Editing a minibinder against a bacterial short-chain dehydrogenase/reductase

Target sequence: MNDTPVWFITGSSAGLGFELAKSVLERGWRAVVTARQPERLKALIAEHEARALALRVDVTDISTIRTAVAGAIAAFGRIDVLVNNAGYSYLAAIEEGDDEGVRKQFETNLFGLINVTKEVLPGMRARRKGHVVNISSLGGLVAFAATGYYHATKFAVEAISESLSYEVAPLGVKVTIVEPGAFRTNWAGSSMVESPIRIEDYDDTAGKRRQSTKASSGNQPGDPSRAAAAIIKAVEAEVPPLRLLLGAPALDIAHKRLEALKANFDAWKDVTLSADFPDSRKD

Starting minibinder sequence: SELLELLKSIVRRQMKRFGFEKNPKLYDALLHFAIMTAEAEKEKAKRDGDDDEEEQRKRILDEVERFVIQVLKVRLKRREARKAAGGGDDDDD

Predicted starting complex, target first:
Amino acid sequence: MNDTPVWFITGSSAGLGFELAKSVLERGWRAVVTARQPERLKALIAEHEARALALRVDVTDISTIRTAVAGAIAAFGRIDVLVNNAGYSYLAAIEEGDDEGVRKQFETNLFGLINVTKEVLPGMRARRKGHVVNISSLGGLVAFAATGYYHATKFAVEAISESLSYEVAPLGVKVTIVEPGAFRTNWAGSSMVESPIRIEDYDDTAGKRRQSTKASSGNQPGDPSRAAAAIIKAVEAEVPPLRLLLGAPALDIAHKRLEALKANFDAWKDVTLSADFPDSRKD
Amino acid sequence: SELLELLKSIVRRQMKRFGFEKNPKLYDALLHFAIMTAEAEKEKAKRDGDDDEEEQRKRILDEVERFVIQVLKVRLKRREARKAAGGGDDDDD
């Protein structure tokens, strides 16, 4: 009713964004669901006429964002939870990155997220209440061959989100960074963009990763419906986490990454400590 | 401007049609939404090339009216759902 939360979700027409929007609406909550092609959202909102609004958003086009936020306010009076989910993946060895394709990755995955956040955040700040949920990736914590530009955008999302969390905490606004592993969505399939450039010397690293990534499509262990439930659980928590990692393989990889990073720092500790002025050290 | 007065007219007419004419907070929100919609349609028209100004205005007004109606339908459905659940007749959000 009037006291149910209002969610605003980008990239709602497929994958995790769709399943999250569906789960929100099935709980009796209110949602503005958005996509570049909002006609694809008709089935999603059909059973929820009093609680759902489907609007066009292209996160790279600020005019669509301003319009959709104005519509959300007109329909529901506020936005309680922003989910920045719009994004896509890009396959290229670093040297194989075509300039236009690389820049488009950043325009959507990073600058688009910033555009939406900057439009929604003033209302949350004014009310001293809100929750920004940024869909990053395990690939925002760890990098692999062939997806380096994608990782760069997601590492940037991790950095921006963490910085924002410190700034808005005293203002009553929460931030959660969601880090999914491999989930059964279109990430590895039709939503994946490949560079047109191929350099033979990278076939045994990036080339193999391009092939194995495409071959795994449809067979990933993660369930987007269960990911949606986990996100809602985190948002409802009395003390929401800053980071919500999703998937058992993702947890294993993240743990190994932490161990490797610590071991690297420990192994070079004396060199690290030698970089300070001698008189600035107390011990 | 003439476009702004047309947008105000659309919002007022549709609010009256749906039974929301006595809600000044909704009027302000809907008018803002109408203005943003019109600006987005103007920007799209620029990217798509030159159009007849009369045709462009017609498309803008049609899109604004469609979106204003969409919001008002959501609000009407909420009012109806609230009444069905035994709640008060409160159209202020």
């Amino acid at each position: 009713m009037n006291d149910t939360p209002v969610w605003f979700i980008t990239g709602s027409s497929a994958g995790l964004g769709f399943e999250l929007a569906k789960s929100v609406l099935e709980r009796g909550w209110r949602a503005v669901v958005t996509a570049r092609q909002p006609e694809r959202l008709k089935a999603l909102i059909a059973e929820h006429e009093a609680r759902a609004l489907a609007l066009r958003v292209d996160v790279t086009d600020i005019s669509t964002i301003r319009t959709a936020v104005a519509g959300a306010i007109a329909a529901f009076g506020r936005i309680d939870v922003l989910v920045n989910n719009a994004g896509y993946s890009y396959l290229a060895a670093i040297e194989e990155g075509d300039d236009e394709g690389v820049r488009k990755q950043f325009e959507t995955n990073l600058f688009g997220l910033i555009n939406v956040t900057k439009e929604v955040l003033p209302g949350m700040r004014a009310r001293r209440k809100g929750h920004v949920v940024n869909i990053s990736s395990l690939g925002g914590l760890v990098a692999f061959a062939a997806t380096g530009y994608y990782h760069a955008t997601k590492f940037a999302v991790e950095a921006i989100s963490e910085s924002l969390s410190y700034e808005v905490a005293p203002l009553g606004v929460k931030v959660t960074i969601v880090e999914p592993g491999a989930f059964r969505t279109n990430w590895a399939g039709s939503s994946m963009v490949e560079s047109p450039i191929r350099i033979e010397d990278y076939d045994d690293t990036a080339g193999k990763r391009r092939q194995s990534t495409k071959a795994s499509s449809g067979n990933q262990p993660g369930d987007p419906s269960r990911a949606a439930a986990a996100i809602i659980k985190a948002v409802e928590a009395e003390v929401p986490p800053l980071r919500l990692l999703l998937g058992a393989p993702a947890l294993d990889i993240a743990h190994k990454r932490l161990e490797a990073l610590k071991a690297n720092f420990d192994a070079w500790k004396d060199v690290t400590l030698s970089a300070d002025f001698p008189d600035s050290r107390k011990d | 401007s003439e476009l702004l007065e047309l947008l105000k007219s659309i919002v007022r007419r549709q609010m009256k049609r749906f039974g929301f004419e006595k809600n000044p907070k909704l009027y302000d929100a809907l008018l803002h939404f109408a203005i943003m919609t019109a600006e987005a349609e103007k920007e799209k028209a620029k990217r798509d090339g030159d159009d007849d100004e009369e045709e462009q205005r017609k498309r803008i007004l049609d899109e604004v009216e469609r979106f204003v109606i969409q919001v008002l339908k959501v609000r009407l459905k909420r009012r109806e759902a609230r009444k069905a659940a035994g709640g008060g007749d409160d159209d202020d959000d």

The target was a bacterial short-chain dehydrogenase/reductase, and the site lay near its N-terminus. A target helix presented a face of mostly small residues, including Ser63, Thr67, Ala70, Gly71 and Ala74, beside a strand bearing Leu53, Ala54 and Leu55. Charged target residues, among them Arg30, Glu49 and Asp61, bordered this surface. The 93-residue binder laid its second helix along the target helix, while its third helix covered the strand and the area around target Phe76.

All structures and outcomes here were computed, with no affinity measurements behind them. A script chose the edits, and each variant was built from and compared with the incumbent, meaning the best design up to that point.

1. Gln70→Lys, in the binder's third helix, came out ahead in the prediction. The glutamine had rested against target Leu53 and hydrogen-bonded to the backbone of target Ala54, and the lysine did the same. Lysine suits such a position, since its methylene groups can lie against a leucine while its amine donates a hydrogen bond, but the unchanged contacts did not explain the gain. This variant became the incumbent.

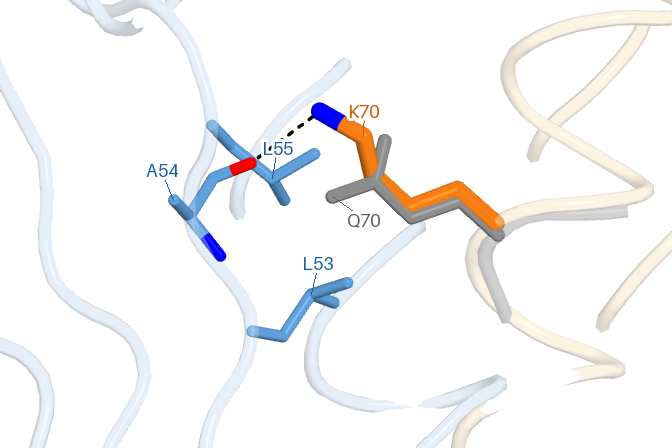
Binder Gln70→Lys beside target Leu53, Ala54 and Leu55, with the old side chain in gray, the new one in orange and the target's residues in blue. The close-ups each come from a single predicted structure, whose polar contacts are dashed; the description keeps to bonds found in a majority of the models.

2. His32→Phe and Thr37→Gln in the second helix, together with Val71→Tyr in the third, were predicted to be strongly deleterious. In the incumbent, His32 had met target Ala70, Thr37 had grazed target Thr67, and Val71 had sat against target Ala74 and Ala75. The variant could not be placed reliably on the target, so there were no new contacts to read. A tyrosine may have been too large for the space that valine filled against the alanines, although no single edit could be blamed. The incumbent stayed.

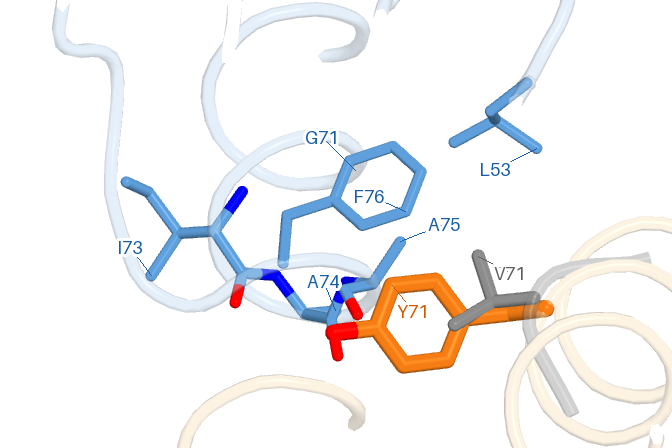
Binder Val71→Tyr near target Leu53, Ala74, Ala75 and Phe76, with the variant superimposed on the earlier design's pose.

3. Ala81→Glu, toward the end of the third helix, was predicted to be neutral. The alanine had only brushed target Met1 and Ala50, whereas the longer glutamate settled against Ala50. Meanwhile, binder Arg78 stopped packing against target Arg30. The gain and loss may have offset each other, or neither may have mattered much. The edit was not kept.

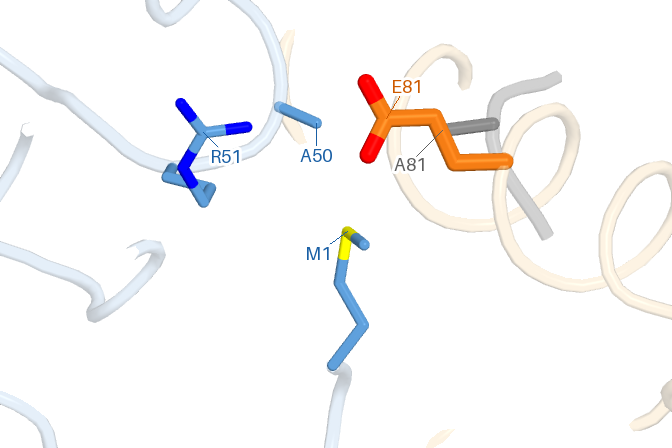
Binder Ala81→Glu with target Met1, Ala50 and Arg51.

4. A variant combining Ala29→Tyr in the second helix with Val71→Asp and Val74→Ile in the third came out far behind in the prediction. All three original residues had made nonpolar contacts: Ala29 with target Ala74, Val71 with target Ala74 and Ala75, and Val74 with target Phe76. After the edits, no trustworthy bound arrangement emerged. Burying an aspartate against alanines would strip water from its charge without offering a partner, which made it a plausible cause. Variant 2 had also replaced Val71, but neither variant isolated that position. All three edits were discarded.

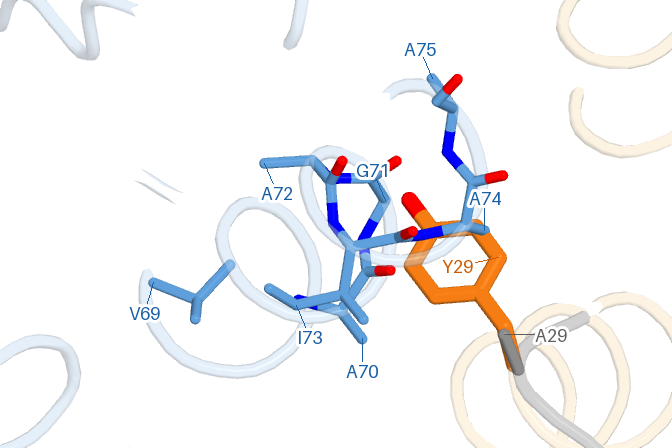
Binder Ala29→Tyr against the target stretch from Val69 to Ala75, with the variant overlaid on the earlier design's pose.

5. With Lys73→Arg in the third helix, the prediction stayed level. Neither side chain made a lasting contact with the target, and the swap preserved the positive charge, so it probably changed little at the interface. Binder Arg78 again lost its packing against target Arg30, at no evident cost. Lys73 was retained.

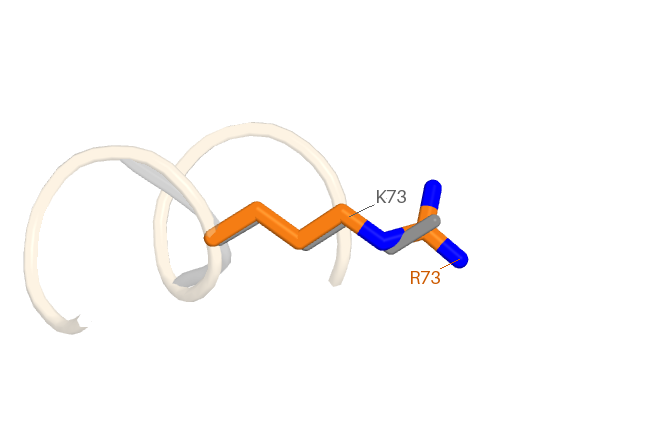
Binder Lys73→Arg, with no target residue near enough to be drawn.

6. Leu30→His in the second helix, plus Arg78→Tyr and Arg82→Lys in the third, was predicted to be neutral overall. Histidine kept the leucine's contact with target Ala74. Arg78 had hydrogen-bonded to target Asn2 while lying against the like-charged target Arg30; tyrosine gave up that bond, removed the charge pairing and lay against target Met1 and Arg30. Lys82 lost the arginine's hydrogen bond to target Asn2 and only skimmed target Met1. Relief of repulsion may have balanced the lost bonds, but the effects could not be separated. None of the edits was carried forward.

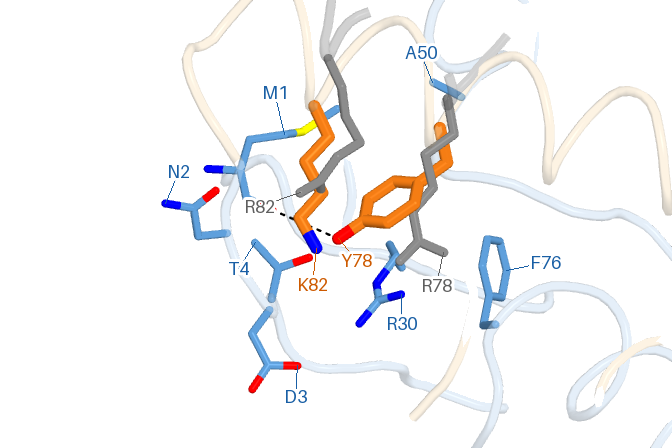
Binder Arg78→Tyr and Arg82→Lys among target residues including Met1, Asn2, Arg30, Ala50 and Phe76.

7. Met36→Gln, in the second helix, made no appreciable difference to the prediction. Like methionine, glutamine lay across target Arg66, Thr67 and Ala70, and the backbone hydrogen bond to Thr67 persisted. The two side chains are unbranched and similar in length, which suggested that shape counted for more here than a nonpolar tip. Elsewhere, binder Arg78 lost its hydrogen bond to target Asn2. The incumbent kept Met36.

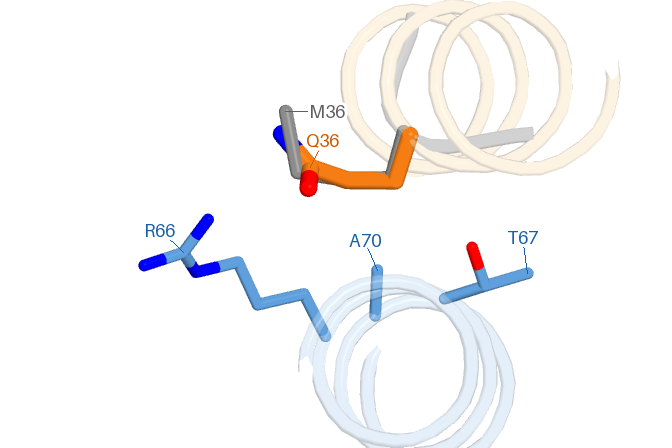
Binder Met36→Gln next to target Arg66, Thr67 and Ala70.

8. Ala29→Arg, Thr37→Val and Glu43→Ala, all in the second helix, were together predicted to be beneficial. Where Ala29 had reached only target Ala74, arginine extended over target Ile73, Ala74 and Gly77, at the end of the target helix. Val37 touched target Thr67 as lightly as threonine had, and position 43 had no persistent contact before or after. Binder Asp93, in the tail, gained a backbone-to-backbone hydrogen bond with target Gly77, while binder His32 came away from target Ala70. The wider coverage by arginine's long side chain was the most visible explanation, though the other edits could have contributed, for instance through alanine's preference for helices. All three passed into the new incumbent.

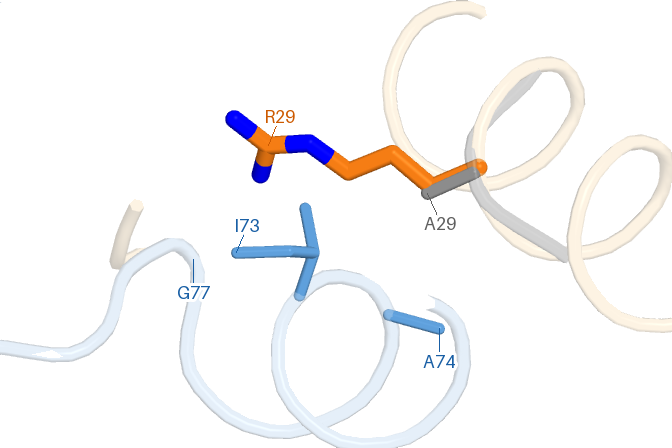
Binder Ala29→Arg with target Ile73, Ala74 and Gly77.

9. Glu80→Gln, in the third helix, came out even with the incumbent in the prediction. Neither the acid nor the amide engaged the target steadily. Binder His32 regained target Ala70, and the bond between binder Asp93 and target Gly77 disappeared, hinting that this tail contact was not essential to the preceding gain. The edit was dropped.

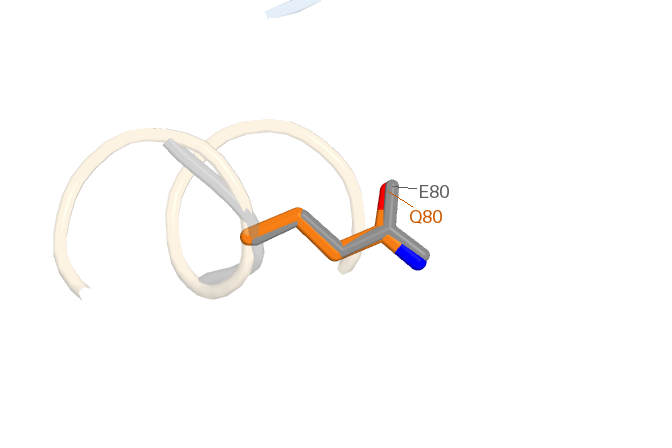
Binder Glu80→Gln, with no target residue within drawing range.

10. Met36→Lys, in the second helix, was predicted to be neutral. Lysine reproduced methionine's contacts with target Arg66, Thr67 and Ala70, including the backbone hydrogen bond to Thr67, while binder Asp93 again let go of target Gly77. A positive charge near target Arg66 might have been expected to hurt, but the flexible chain may have turned its amine toward solvent. As with glutamine, a long unbranched side chain seemed sufficient. Met36 stayed.

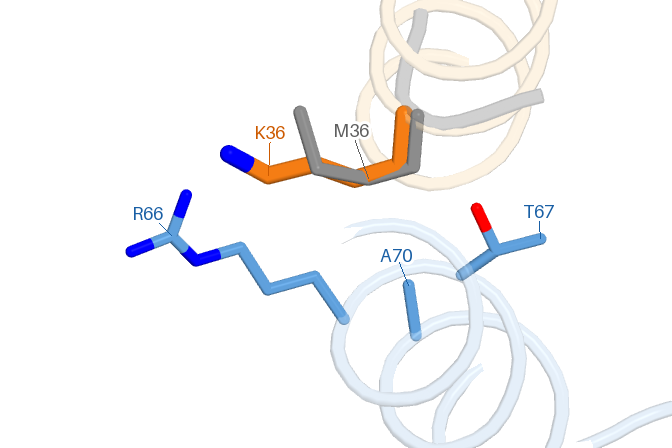
Binder Met36→Lys alongside target Arg66, Thr67 and Ala70.

11. Combining Pro24→Ala and Met36→Lys in the second helix with Ala81→Glu in the third left the prediction essentially unchanged. Position 24 had no stable target contact in either form, and Lys36 again preserved methionine's contacts. Glu81 exchanged alanine's contact with target Met1 for one with target Ala50 and formed a salt bridge to target Arg51. Binder Arg78 lost target Met1, and binder Asp93 lost its bond to target Gly77. Salt bridges at the edge of an interface compete with water and often add little, which may have applied here. The incumbent was retained.

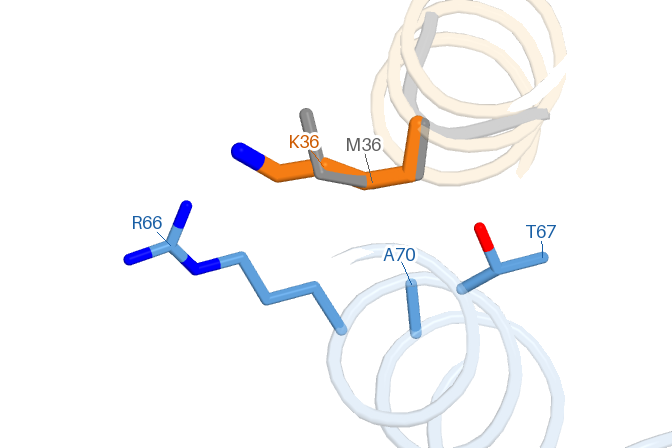
Binder Met36→Lys in the combined variant, with target Arg66, Thr67 and Ala70.

12. Asp90→Asn, in the binder's acidic tail, came out neither ahead nor behind in the prediction. The aspartate had made glancing contact with target Asn2, and the asparagine had no consistent partner. The bond from binder Asp93 to target Gly77 was lost too, as might be expected of a mobile tail that contributed little. The edit was not adopted.

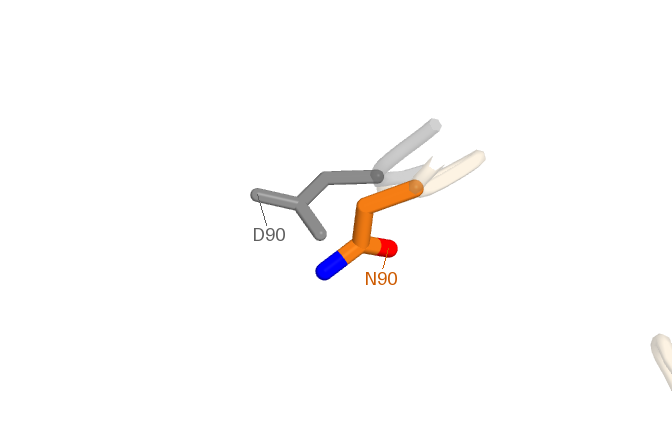
Binder Asp90→Asn, with no target residue close enough to show.

13. Val37→Leu in the second helix, with Asp90→Gln and Asp92→Tyr in the tail, came out behind in the prediction. Leucine pressed against target Thr67, which valine had only grazed. Gln90 lost the faint contact with target Asn2, while Tyr92 lay against Asn2 as the aspartate had. Elsewhere, binder Met36 lost target Ala70, and binder Lys70 lost both its packing against target Leu53 and its hydrogen bond to the backbone of target Ala54. One reading was that the larger leucine shifted the binder away from the strand, although the tail edits could also have been responsible. The incumbent stood.

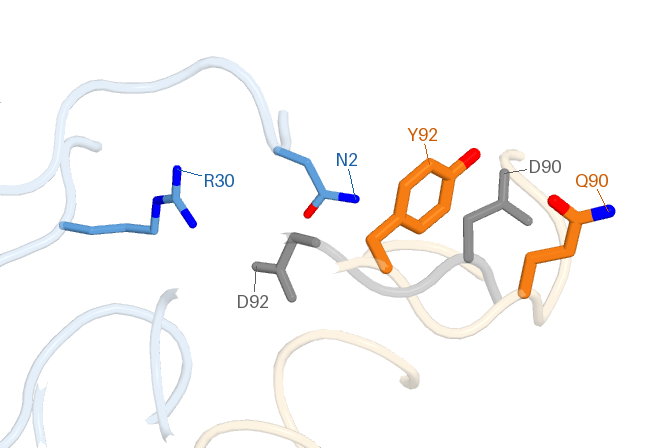
Binder Asp92→Tyr and Asp90→Gln with target Asn2 and Arg30.

14. Val64→Ala, in the third helix, was predicted to be neutral. Neither residue held a contact with the target, and the only loss was the contact between binder Ala81 and target Met1. The modelled binder apparently tolerated the smaller side chain, but the edit was not kept.

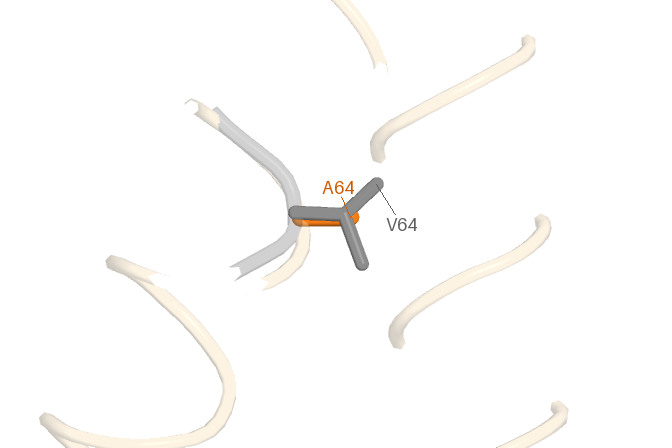
Binder Val64→Ala, with no target residue near enough to appear.

The best design overall was variant 8, which carried Ala29→Arg, Thr37→Val and Glu43→Ala on top of Gln70→Lys. It came out far ahead of the starting design in the prediction, and its interface was modelled with confidence.

Final minibinder sequence: SELLELLKSIVRRQMKRFGFEKNPKLYDRLLHFAIMVAEAEKAKAKRDGDDDEEEQRKRILDEVERFVIKVLKVRLKRREARKAAGGGDDDDD

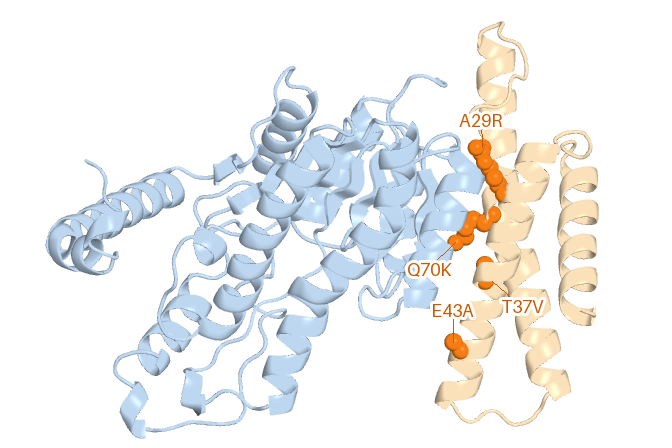
The whole final complex, with the target in pale blue, the binder in pale orange and the side chains that differ from the start as orange spheres.

The predictions favored a binder that fitted closely over the small residues of the target helix and also reached the neighboring strand. In the nonpolar center, binder Phe33 covered target Thr67, Ala70 and Gly71, binder Phe67 met target Leu55, binder Val71 met target Ala74 and Ala75, and binder Val74 met target Phe76. Around it, binder Arg47 and Lys77 formed salt bridges with target Asp61 and Glu49, respectively, and binder Arg75 hydrogen-bonded to the backbone of target Ala74 and Ala75. The two phenylalanines and these three basic residues were never edited, so their roles rested on modelled contacts alone.

Among the edited binder positions, the predictions favored lysine over glutamine at 70, facing the strand, and arginine at 29, across the end of the target helix, the latter only as tested with Val37 and Ala43. Position 36 accepted methionine, glutamine or lysine, all long and unbranched. Single edits at 64, 73, 80, 81 and 90 brought no predicted benefit. The changes to avoid, each inferred from combined edits, were a bulky or charged replacement for binder Val71 and, more tentatively, a side chain larger than valine at binder position 37.